Engineer: The target is a DUF2188 domain-containing protein from Halorhodospira: MTPQPHKPRLRTTYRLIIEERDNGWEVVFYDEQGRVQHIGNSHSEIAALRSAYFIARYYHYEHDVLMRTRHGDKQLDIETLMQNRRPS

The starting antibody Fv is: VH: QITLKESGPTLVKPTQTLTLTCTFSGFSSPLTKLEFSWIRQPPGKALEWLALIEDDNDKYNNPSLKSRLTVTKDTSKNQVVLTMTNMDPVDTATYYCARTIYKGIFGYWGQGTLVTVSS VL: DIQMTQSPSSLSTSVGDRVTITCRASQGIGYSLAWYQQKPGKAPKLLIYEADFFNSGVASRFSGSGSGTDFTFTISSLQPEDVATYFCQQYESLPLTFGQGTKLEIK

Co-folded model of the target and the binder:
Amino acid sequence: MTPQPHKPRLRTTYRLIIEERDNGWEVVFYDEQGRVQHIGNSHSEIAALRSAYFIARYYHYEHDVLMRTRHGDKQLDIETLMQNRRPS
Amino acid sequence: QITLKESGPTLVKPTQTLTLTCTFSGFSSPLTKLEFSWIRQPPGKALEWLALIEDDNDKYNNPSLKSRLTVTKDTSKNQVVLTMTNMDPVDTATYYCARTIYKGIFGYWGQGTLVTVSS
Amino acid sequence: DIQMTQSPSSLSTSVGDRVTITCRASQGIGYSLAWYQQKPGKAPKLLIYEADFFNSGVASRFSGSGSGTDFTFTISSLQPEDVATYFCQQYESLPLTFGQGTKLEIK
């Protein structure tokens, strides 16, 4: 028996999701109808986060970003995370 | 899917004004902004960015060509129009219309149209 | 204006070989670097942006790295369909600027 896949709908209709994969990190967008748009991917978590941050800001979804790992789903405050990467 | 197609004259005489039209179509999605650029490529040479028009119609021209370029967008006709004055043989190039997927990055391109400037 | 300098200008190598192309910006651009593939008579195709983020549908043999002024594009195992010109583009500031390209051929 294979584990059930993660469901795409958590709390919002429009959502950027950063998904852990076997060999990297994928960024996807799920629309109101549950259709997936594959945005891109990177071997680097930080590159995936950075790209998702700029896309989220460009389209005004910075409060609708999810990180999906092997340990489950976590809504990200990606704006705060990306600004707090360098301590003052 | 997003499609872009350039149209206009393929031959222009020196000093004439070039007008190119980009006709766009595609389905609407939340990750869609109507932001376009014109980019040209002389035969065998590097790409040169000409102009950008944002979703809200703010416009930016390459400073090296600033006074020669006008870009407009009419979303009711699904068109982006480039006007370039005082054409010269050095302006011979393939002209592309492109749509951004993220500010300054072009995920969708038209097929391009070759414009030759000669007497 | 930010100038983008690519190296080499052209490259001829064998199917299966690793290909490396570099791009240098005349001033720091952070990670604001994209890579395009252009086949003869065709429009450019976006492969990578944010230096190492793959656009959707791009083959896993392509990769990018770097930040600041020095960037690298790699094809891990060259395929016949990879014959093209490859070029970088900075989008840190206007005017947007492109490298002159690297023409890739198979021996």
């Amino acid at each position: 028996m294979t584990p059930q896949p993660h469901k795409p709908r958590l709390r919002t209709t429009y959502r950027l999701i950063i998904e852990e994969r076997d060999n990297g990190w994928e960024v996807v967008f799920y629309d109101e109808q549950g259709r997936v748009q594959h945005i891109g991917n990177s071997h680097s978590e930080i590159a995936a986060l950075r790209s998702a941050y700029f896309i989220a800001r460009y389209y005004h979804y910075e409060h609708d970003v999810l990180m999906r790992t092997r340990h489950g789903d976590k809504q990200l405050d990606i704006e705060t995370l990306m600004q707090n990467r360098r301590p003052s | 899917q997003i499609t872009l197609k350039e149209s206009g004259p393929t031959l222009v005489k020196p000093t004439q004004t070039l007008t190119l039209t980009c006709t766009f179509s595609g389905f609407s999605s939340p990750l869609t902004k109507l932001e376009f650029s014109w980019i040209r490529q002389p035969p065998g040479k590097a790409l040169e960015w000409l102009a950008l028009i944002e979703d809200d119609n703010d416009k930016y021209n390459n400073p090296s060509l600033k006074s020669r370029l006008t870009v407009t967008k009419d979303t009711s006709k699904n068109q982006v129009v480039l006007t370039m004055t005082n054409m010269d043989p050095v302006d011979t190039a393939t002209y592309y219309c492109a749509r951004t997927i993220y500010k300054g990055i072009f995920g969708y391109w038209g097929q391009g149209t070759l414009v030759t400037v000669s007497s | 204006d930010i100038q983008m300098t690519q190296s080499p200008s052209s490259l001829s190598t064998s199917v299966g070989d690793r290909v490396t192309i570099t791009c240098r910006a005349s001033q720091g651009i952070g990670y604001s670097l994209a890579w395009y593939q252009q086949k003869p008579g065709k429009a450019p195709k976006l492969l990578i942006y944010e230096a190492d983020f793959f656009n959707s549908g791009v083959a896993s043999r392509f990769s990018g790295s770097g930040s600041g002024t020095d960037f690298t594009f790699t094809i891990s195992s060259l395929q016949p369909e990879d014959v093209a010109t490859y070029f970088c583009q900075q989008y840190e500031s206007l005017p947007l600027t492109f490298g002159q390209g690297t023409k890739l051929e198979i021996k």

Analyst: Every structure and binding outcome here is computed rather than measured.

Engineer: Numbering runs sequentially along each chain, with H: and L: marking the binder's heavy and light chains and target residues unprefixed. H:Ser29 grazes Gln37, and H:Pro30 rests against Phe29. Summarise the binding consequence of H:p.Ser29Phe + H:p.Pro30Leu.

Analyst: Essentially unaltered predicted binding, so the starting design remains the template. H:Phe29 meets Phe29, Asp31, Arg35 and Val36, while H:Leu30 meets Phe29, Ile39, Tyr59 and Tyr61. However, H:Leu31 loses Phe29 and Tyr61, and H:Glu35 loses its hydrogen bond to Tyr58, so gains and losses may cancel.

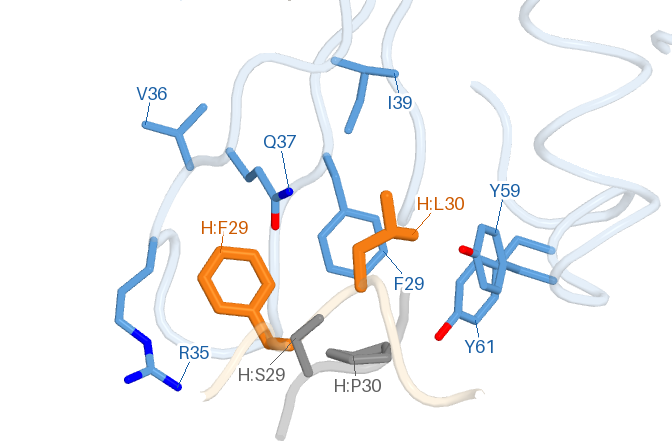
H:p.Ser29Phe + H:p.Pro30Leu near Phe29, Arg35 and Tyr59, with old side chains gray, new ones orange and target residues blue. Each close-up shows one of several predicted models, with close polar atoms joined by dashes; some don't hold up in repeat predictions, and the text doesn't count them.

Engineer: H:Pro30 touches Phe29, while L:Phe54 pairs backbones with Asn41 and lies against Asn41 and His43. Tell me whether H:p.Pro30Leu + L:p.Phe54Arg affects binding.

Analyst: It seems to: predicted binding weakens sharply, and no reliable pose emerges. H:Leu30 is tolerated in the previous mutant, but that does not establish the arginine as the cause.

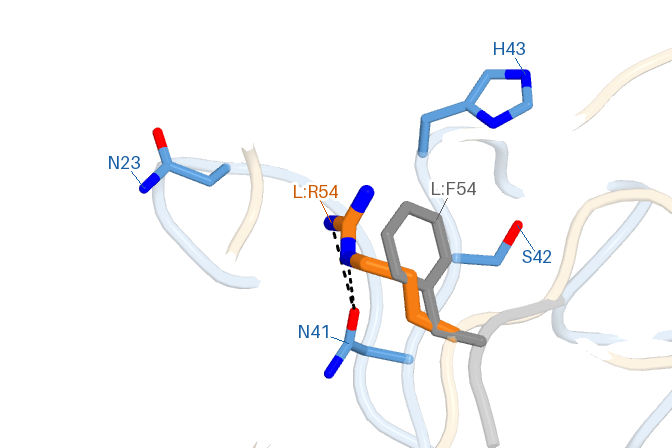
L:p.Phe54Arg beside Asn23, Asn41, Ser42 and His43.

Engineer: H:Glu35 hydrogen-bonds to Tyr58, and L:Asn55 brushes Ile39 and Gly40. Is H:p.Glu35Asp + L:p.Asn55His favourable or unfavourable?

Analyst: Neither; it looks neutral in the prediction, and the template stays. The shorter carboxylate still reaches Tyr58, and L:His55 remains just as peripheral, which probably explains the similarity.

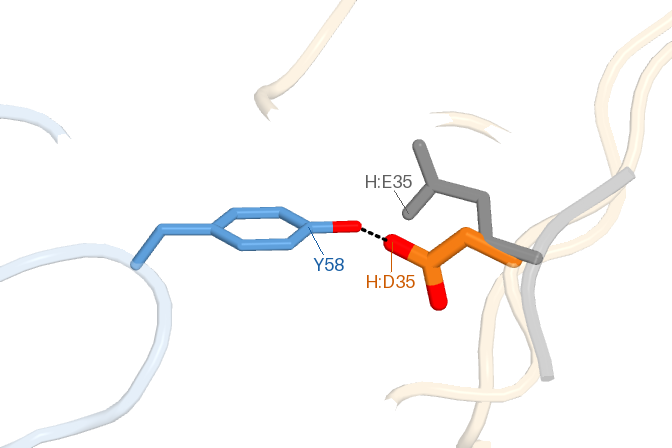
H:p.Glu35Asp beside Tyr58.

Engineer: The backbone of H:Ile101 hydrogen-bonds to Tyr59, and H:Tyr102 sits against Phe54 and Tyr58 in the target's helix. Would H:p.Ile101Pro + H:p.Tyr102Trp hurt binding?

Analyst: Yes, it's predicted to hurt badly. The binder shifts, with H:Pro101 on Tyr58 and H:Trp102 on Phe54. The light chain gains contacts, but the Tyr59 bond disappears and CDR-H1 loses Phe29 and Tyr61. Proline's rigid backbone, which lacks an amide hydrogen, or tryptophan's bulk may be responsible.

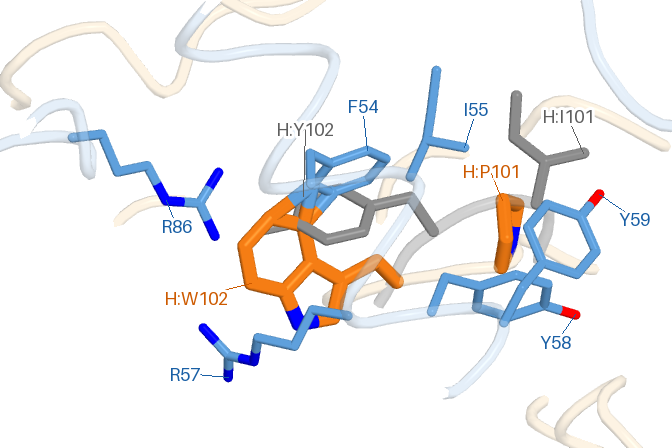
H:p.Ile101Pro + H:p.Tyr102Trp near Phe54, Ile55, Tyr58 and Tyr59.

Engineer: H:Lys103 leans on Tyr58, and L:Phe54 on Asn41 and His43. Summarise the consequence of H:p.Lys103Pro + L:p.Phe54Arg.

Analyst: Greatly reduced predicted binding. The binder cannot be placed with confidence, so contacts offer no explanation. Proline might distort CDR-H3, but its effect is not isolated.

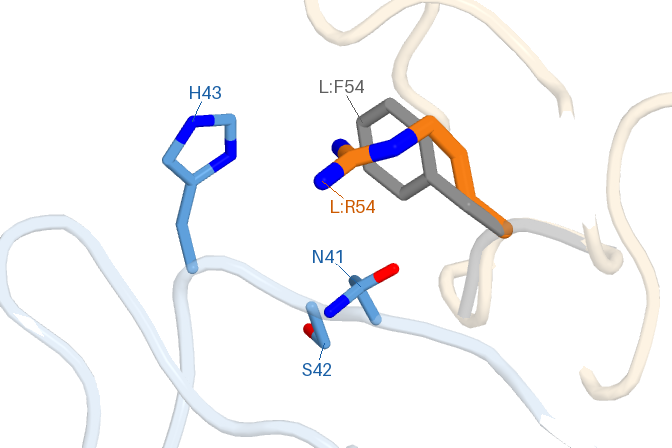
L:p.Phe54Arg beside Asn41, Ser42 and His43.

Engineer: L:Tyr31 touches Arg50, and L:Phe53 nestles among Val27, Ile39, Gly40, Asn41, Ala48 and Ser51. Does L:p.Tyr31Glu + L:p.Phe53Arg affect binding?

Analyst: It seems to: modelled binding becomes far weaker, with no dependable pose. Burying arginine's charge in the uncharged patch between the target's strands and helix is plausibly costly, though losing the tyrosine may contribute.

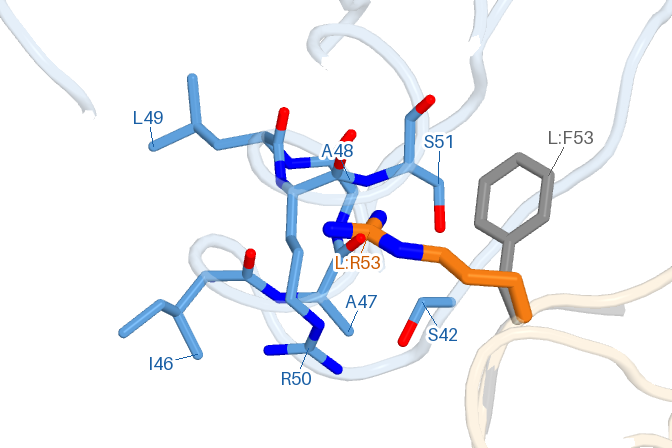
L:p.Phe53Arg overlaid on the template's pose, near Ser42, Ala48, Arg50 and Ser51.

Engineer: H:Tyr102 contacts Phe54 and Tyr58, while L:Phe54 contacts Asn41 and His43. State whether H:p.Tyr102Phe + L:p.Phe54Arg is favourable or unfavourable.

Analyst: Favourable, by prediction, and this mutant becomes the template. H:Phe102 keeps both aromatic partners and adds His38 and Ile55, and H:Ile105 now reaches Phe54. L:Arg54 retains the Asn41 backbone pairing but leaves His43. Dropping the hydroxyl may let the ring settle into a hydrophobic site. Since the arginine also appears in two much poorer mutants, H:Phe102 is the likelier contributor, but neither is tested alone.

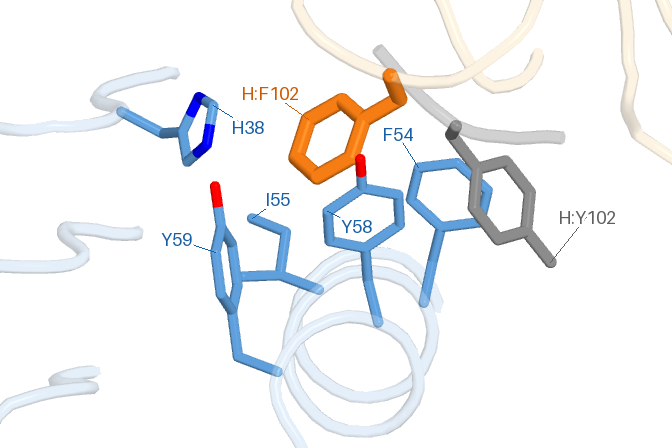
H:p.Tyr102Phe among His38, Phe54, Ile55, Tyr58 and Tyr59.

Engineer: In this template, H:Lys33 lies against Tyr58 and H:Ile101 only skims His38. Would H:p.Lys33Ser + H:p.Ile101Ser hurt?

Analyst: Yes, it's predicted to hurt severely, leaving no trustworthy pose. Two small polar side chains may remove both cover for Tyr58 and support for the heavy-chain loops.

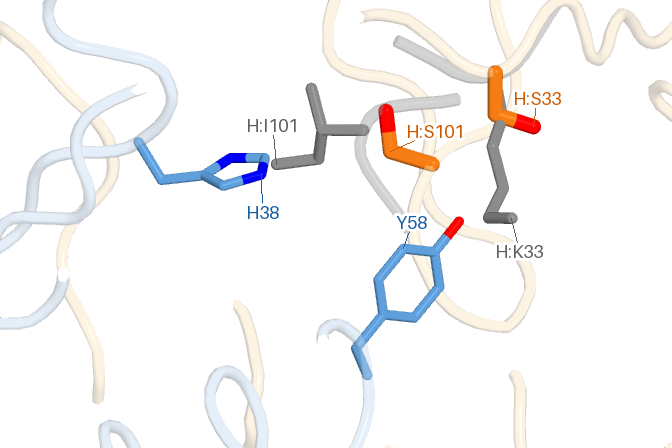
H:p.Lys33Ser + H:p.Ile101Ser overlaid on the template's pose, with His38 and Tyr58.

Engineer: L:Tyr31 rests on Arg50, and L:Phe53 on Val27, Gly40, Asn41 and Ser51. What is the consequence of L:p.Tyr31Leu + L:p.Phe53Met?

Analyst: Much reduced computed binding, without a settled pose. Both replacements are hydrophobic, which suggests that a flat ring's shape matters in at least one of these positions.

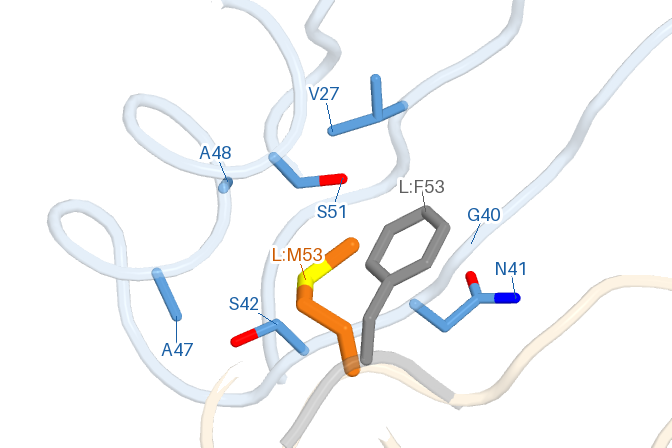
L:p.Phe53Met near Val27, Gly40, Asn41 and Ser51.

Engineer: H:Lys33 touches Tyr58, and L:Tyr31 touches Arg50. Tell me whether H:p.Lys33Trp + L:p.Tyr31Glu affects binding.

Analyst: It seems to: predicted binding drops steeply, and the placement is uncertain. Tryptophan may crowd Tyr58. Glutamate might seem a natural partner for Arg50, yet both mutants carrying it fare poorly.

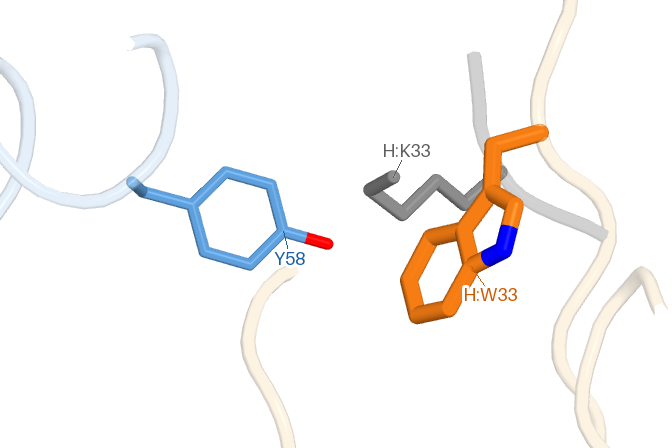
H:p.Lys33Trp overlaid on the template's pose, beside Tyr58.

Engineer: H:Ser29 hydrogen-bonds to Gln37, and H:Ile101 grazes His38. Is H:p.Ser29Asp + H:p.Ile101Leu favourable or unfavourable?

Analyst: Strongly unfavourable in the prediction. Yet H:Asp29 keeps the bond and presses against Gln37, while H:Leu101 meets His38 and bonds to Tyr58 through its own backbone. L:Tyr49 also gains a hydrogen bond to His38, and L:Phe53 reaches Ile55. These contacts don't explain the loss, although the new carboxylate might repel nearby Asp31.

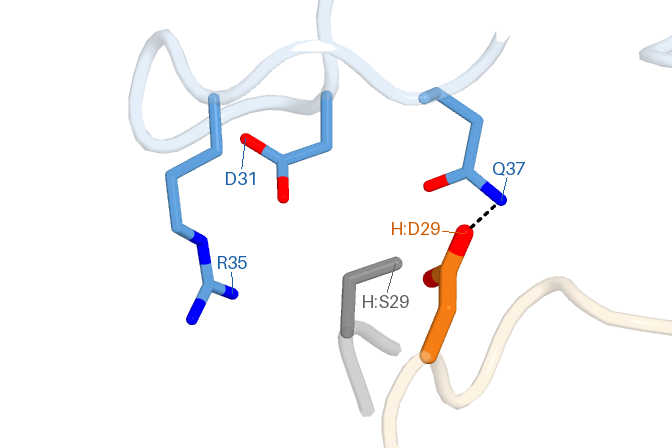
H:p.Ser29Asp near Asp31, Arg35 and Gln37.

Engineer: H:Lys103 now hardly reaches Tyr58, and H:Gly104 has no consistent target contact. Would H:p.Lys103Thr + H:p.Gly104Arg hurt?

Analyst: No, it's predicted to help, actually, and this becomes the template. H:Thr103 hydrogen-bonds to Tyr58, while H:Arg104 finds no steady partner. A short hydroxyl side chain may suit Tyr58 better than a flexible lysine, and replacing glycine could stiffen the loop, but the two effects cannot be separated.

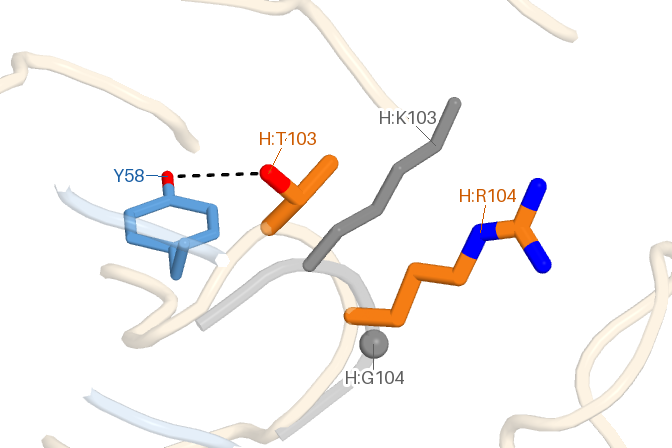
H:p.Lys103Thr + H:p.Gly104Arg with Tyr58.

Engineer: L:Glu50 holds Arg50 through a salt bridge and a backbone hydrogen bond, and touches Phe54. L:Phe53 covers Val27, Ile39, Gly40, Asn41 and Ser51. Summarise the consequence of L:p.Glu50Trp + L:p.Phe53Gln.

Analyst: Greatly reduced predicted binding. L:Trp50 lies against Ser51, Phe54 and Ile55, giving up Arg50. L:Gln53 touches Ser51 and hydrogen-bonds to Ser42 and the Ala47 backbone. H:Phe102 and H:Ile105 both lose Phe54, and L:Ser56 loses its backbone pairing with Ile39. The indole may displace CDR-H3, while glutamine probably cannot replace the ring's broad nonpolar contact.

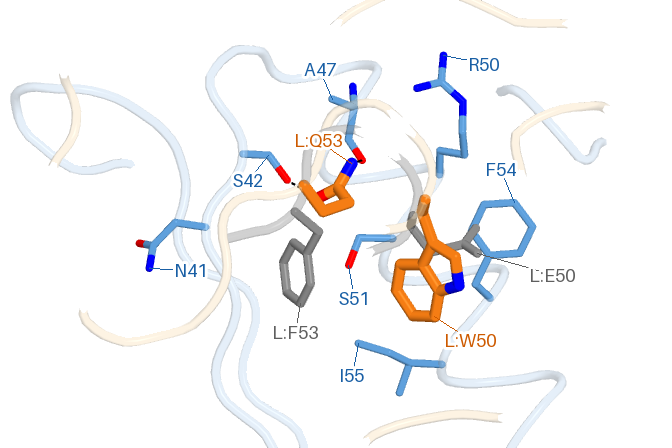
L:p.Glu50Trp + L:p.Phe53Gln near Ser42, Ala47, Arg50, Ser51 and Phe54.

Engineer: L:Tyr31 rests on Arg50, and L:Glu50 bonds to Arg50 and touches Phe54. Does L:p.Tyr31His + L:p.Glu50Val affect binding?

Analyst: It doesn't appear to in the prediction, so the template stays. H-bonding to Arg50 passes to L:His31, which also lies against it, and L:Val50 contacts Arg50 and Phe54. Either these compensate for the lost salt bridge, or that bridge contributes little.

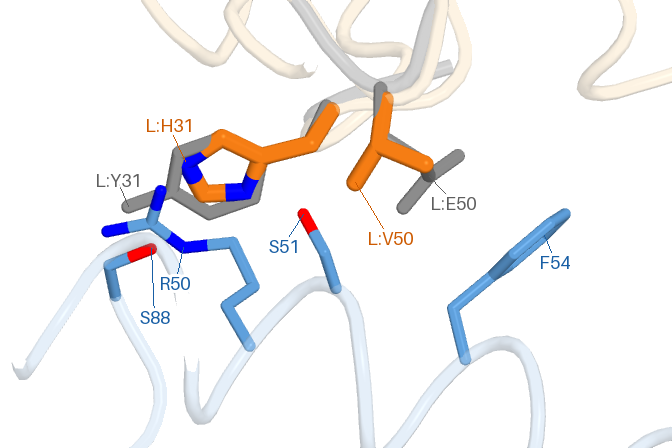
L:p.Tyr31His + L:p.Glu50Val near Arg50, Ser51 and Phe54.

Engineer: The framework residue L:Tyr49 touches Phe54, and L:Arg54 lies along Asn41, pairing backbones with it. State whether L:p.Tyr49Asp + L:p.Arg54Ser is favourable or unfavourable.

Analyst: Very unfavourable, as modelled, with no convincing pose. Serine could in principle keep a backbone bond, so exchanging a ring for a charge beside Phe54 is the more plausible cause, though unproven.

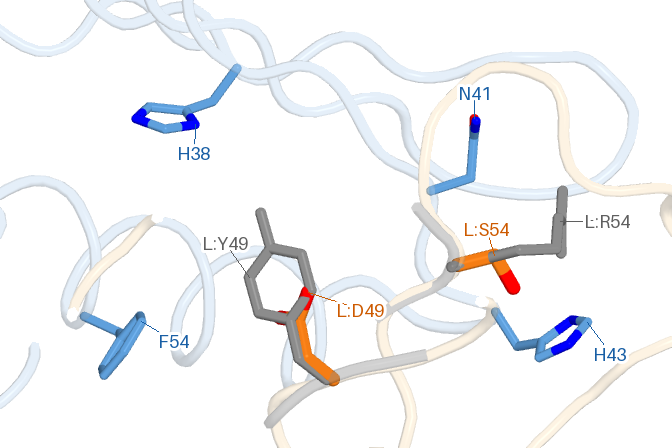
L:p.Tyr49Asp + L:p.Arg54Ser overlaid on the template's pose, with His38, Asn41, His43 and Phe54.

Engineer: Which design is best overall?

Analyst: The one carrying H:p.Tyr102Phe + H:p.Lys103Thr + H:p.Gly104Arg + L:p.Phe54Arg. It is predicted to bind far better than the start, with a confidently modelled interface. Its sequence is: VH: QITLKESGPTLVKPTQTLTLTCTFSGFSSPLTKLEFSWIRQPPGKALEWLALIEDDNDKYNNPSLKSRLTVTKDTSKNQVVLTMTNMDPVDTATYYCARTIFTRIFGYWGQGTLVTVSS VL: DIQMTQSPSSLSTSVGDRVTITCRASQGIGYSLAWYQQKPGKAPKLLIYEADFRNSGVASRFSGSGSGTDFTFTISSLQPEDVATYFCQQYESLPLTFGQGTKLEIK

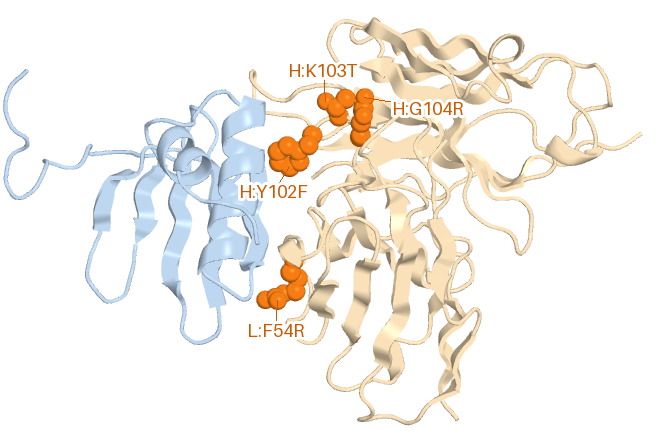
The whole final complex, with the target pale blue, the binder pale orange and side chains that differ from the start as orange spheres.

Engineer: What does this target want from a binder?

Analyst: The predictions favour nonpolar cover for the helix face bearing Phe54, Ile55, Tyr58 and Tyr59. H:Phe102 spans it, with H:Ile105, L:Tyr49 and L:Tyr91 gathered around Phe54. Tyr58 also takes polar partners, H:Thr103 and either glutamate or aspartate at H:35, with H:Lys33 alongside.

At the target's strands, they favour the L:Phe53 ring and backbone pairing from L:Arg54 to Asn41 and from L:Ser56 to Ile39. Arg50 is met by L:Tyr31 and the acids L:Glu50 and L:Asp52, although histidine at L:31 together with valine at L:50 does about as well.

They disfavour replacing L:Phe53, H:Lys33 or H:Ile101, putting proline at H:101 or H:103, and introducing acids at H:29, L:31 or L:49. Each warning comes from paired substitutions, so individual blame is uncertain. Extra contacts alone do not assure better predicted binding, particularly when they displace existing ones.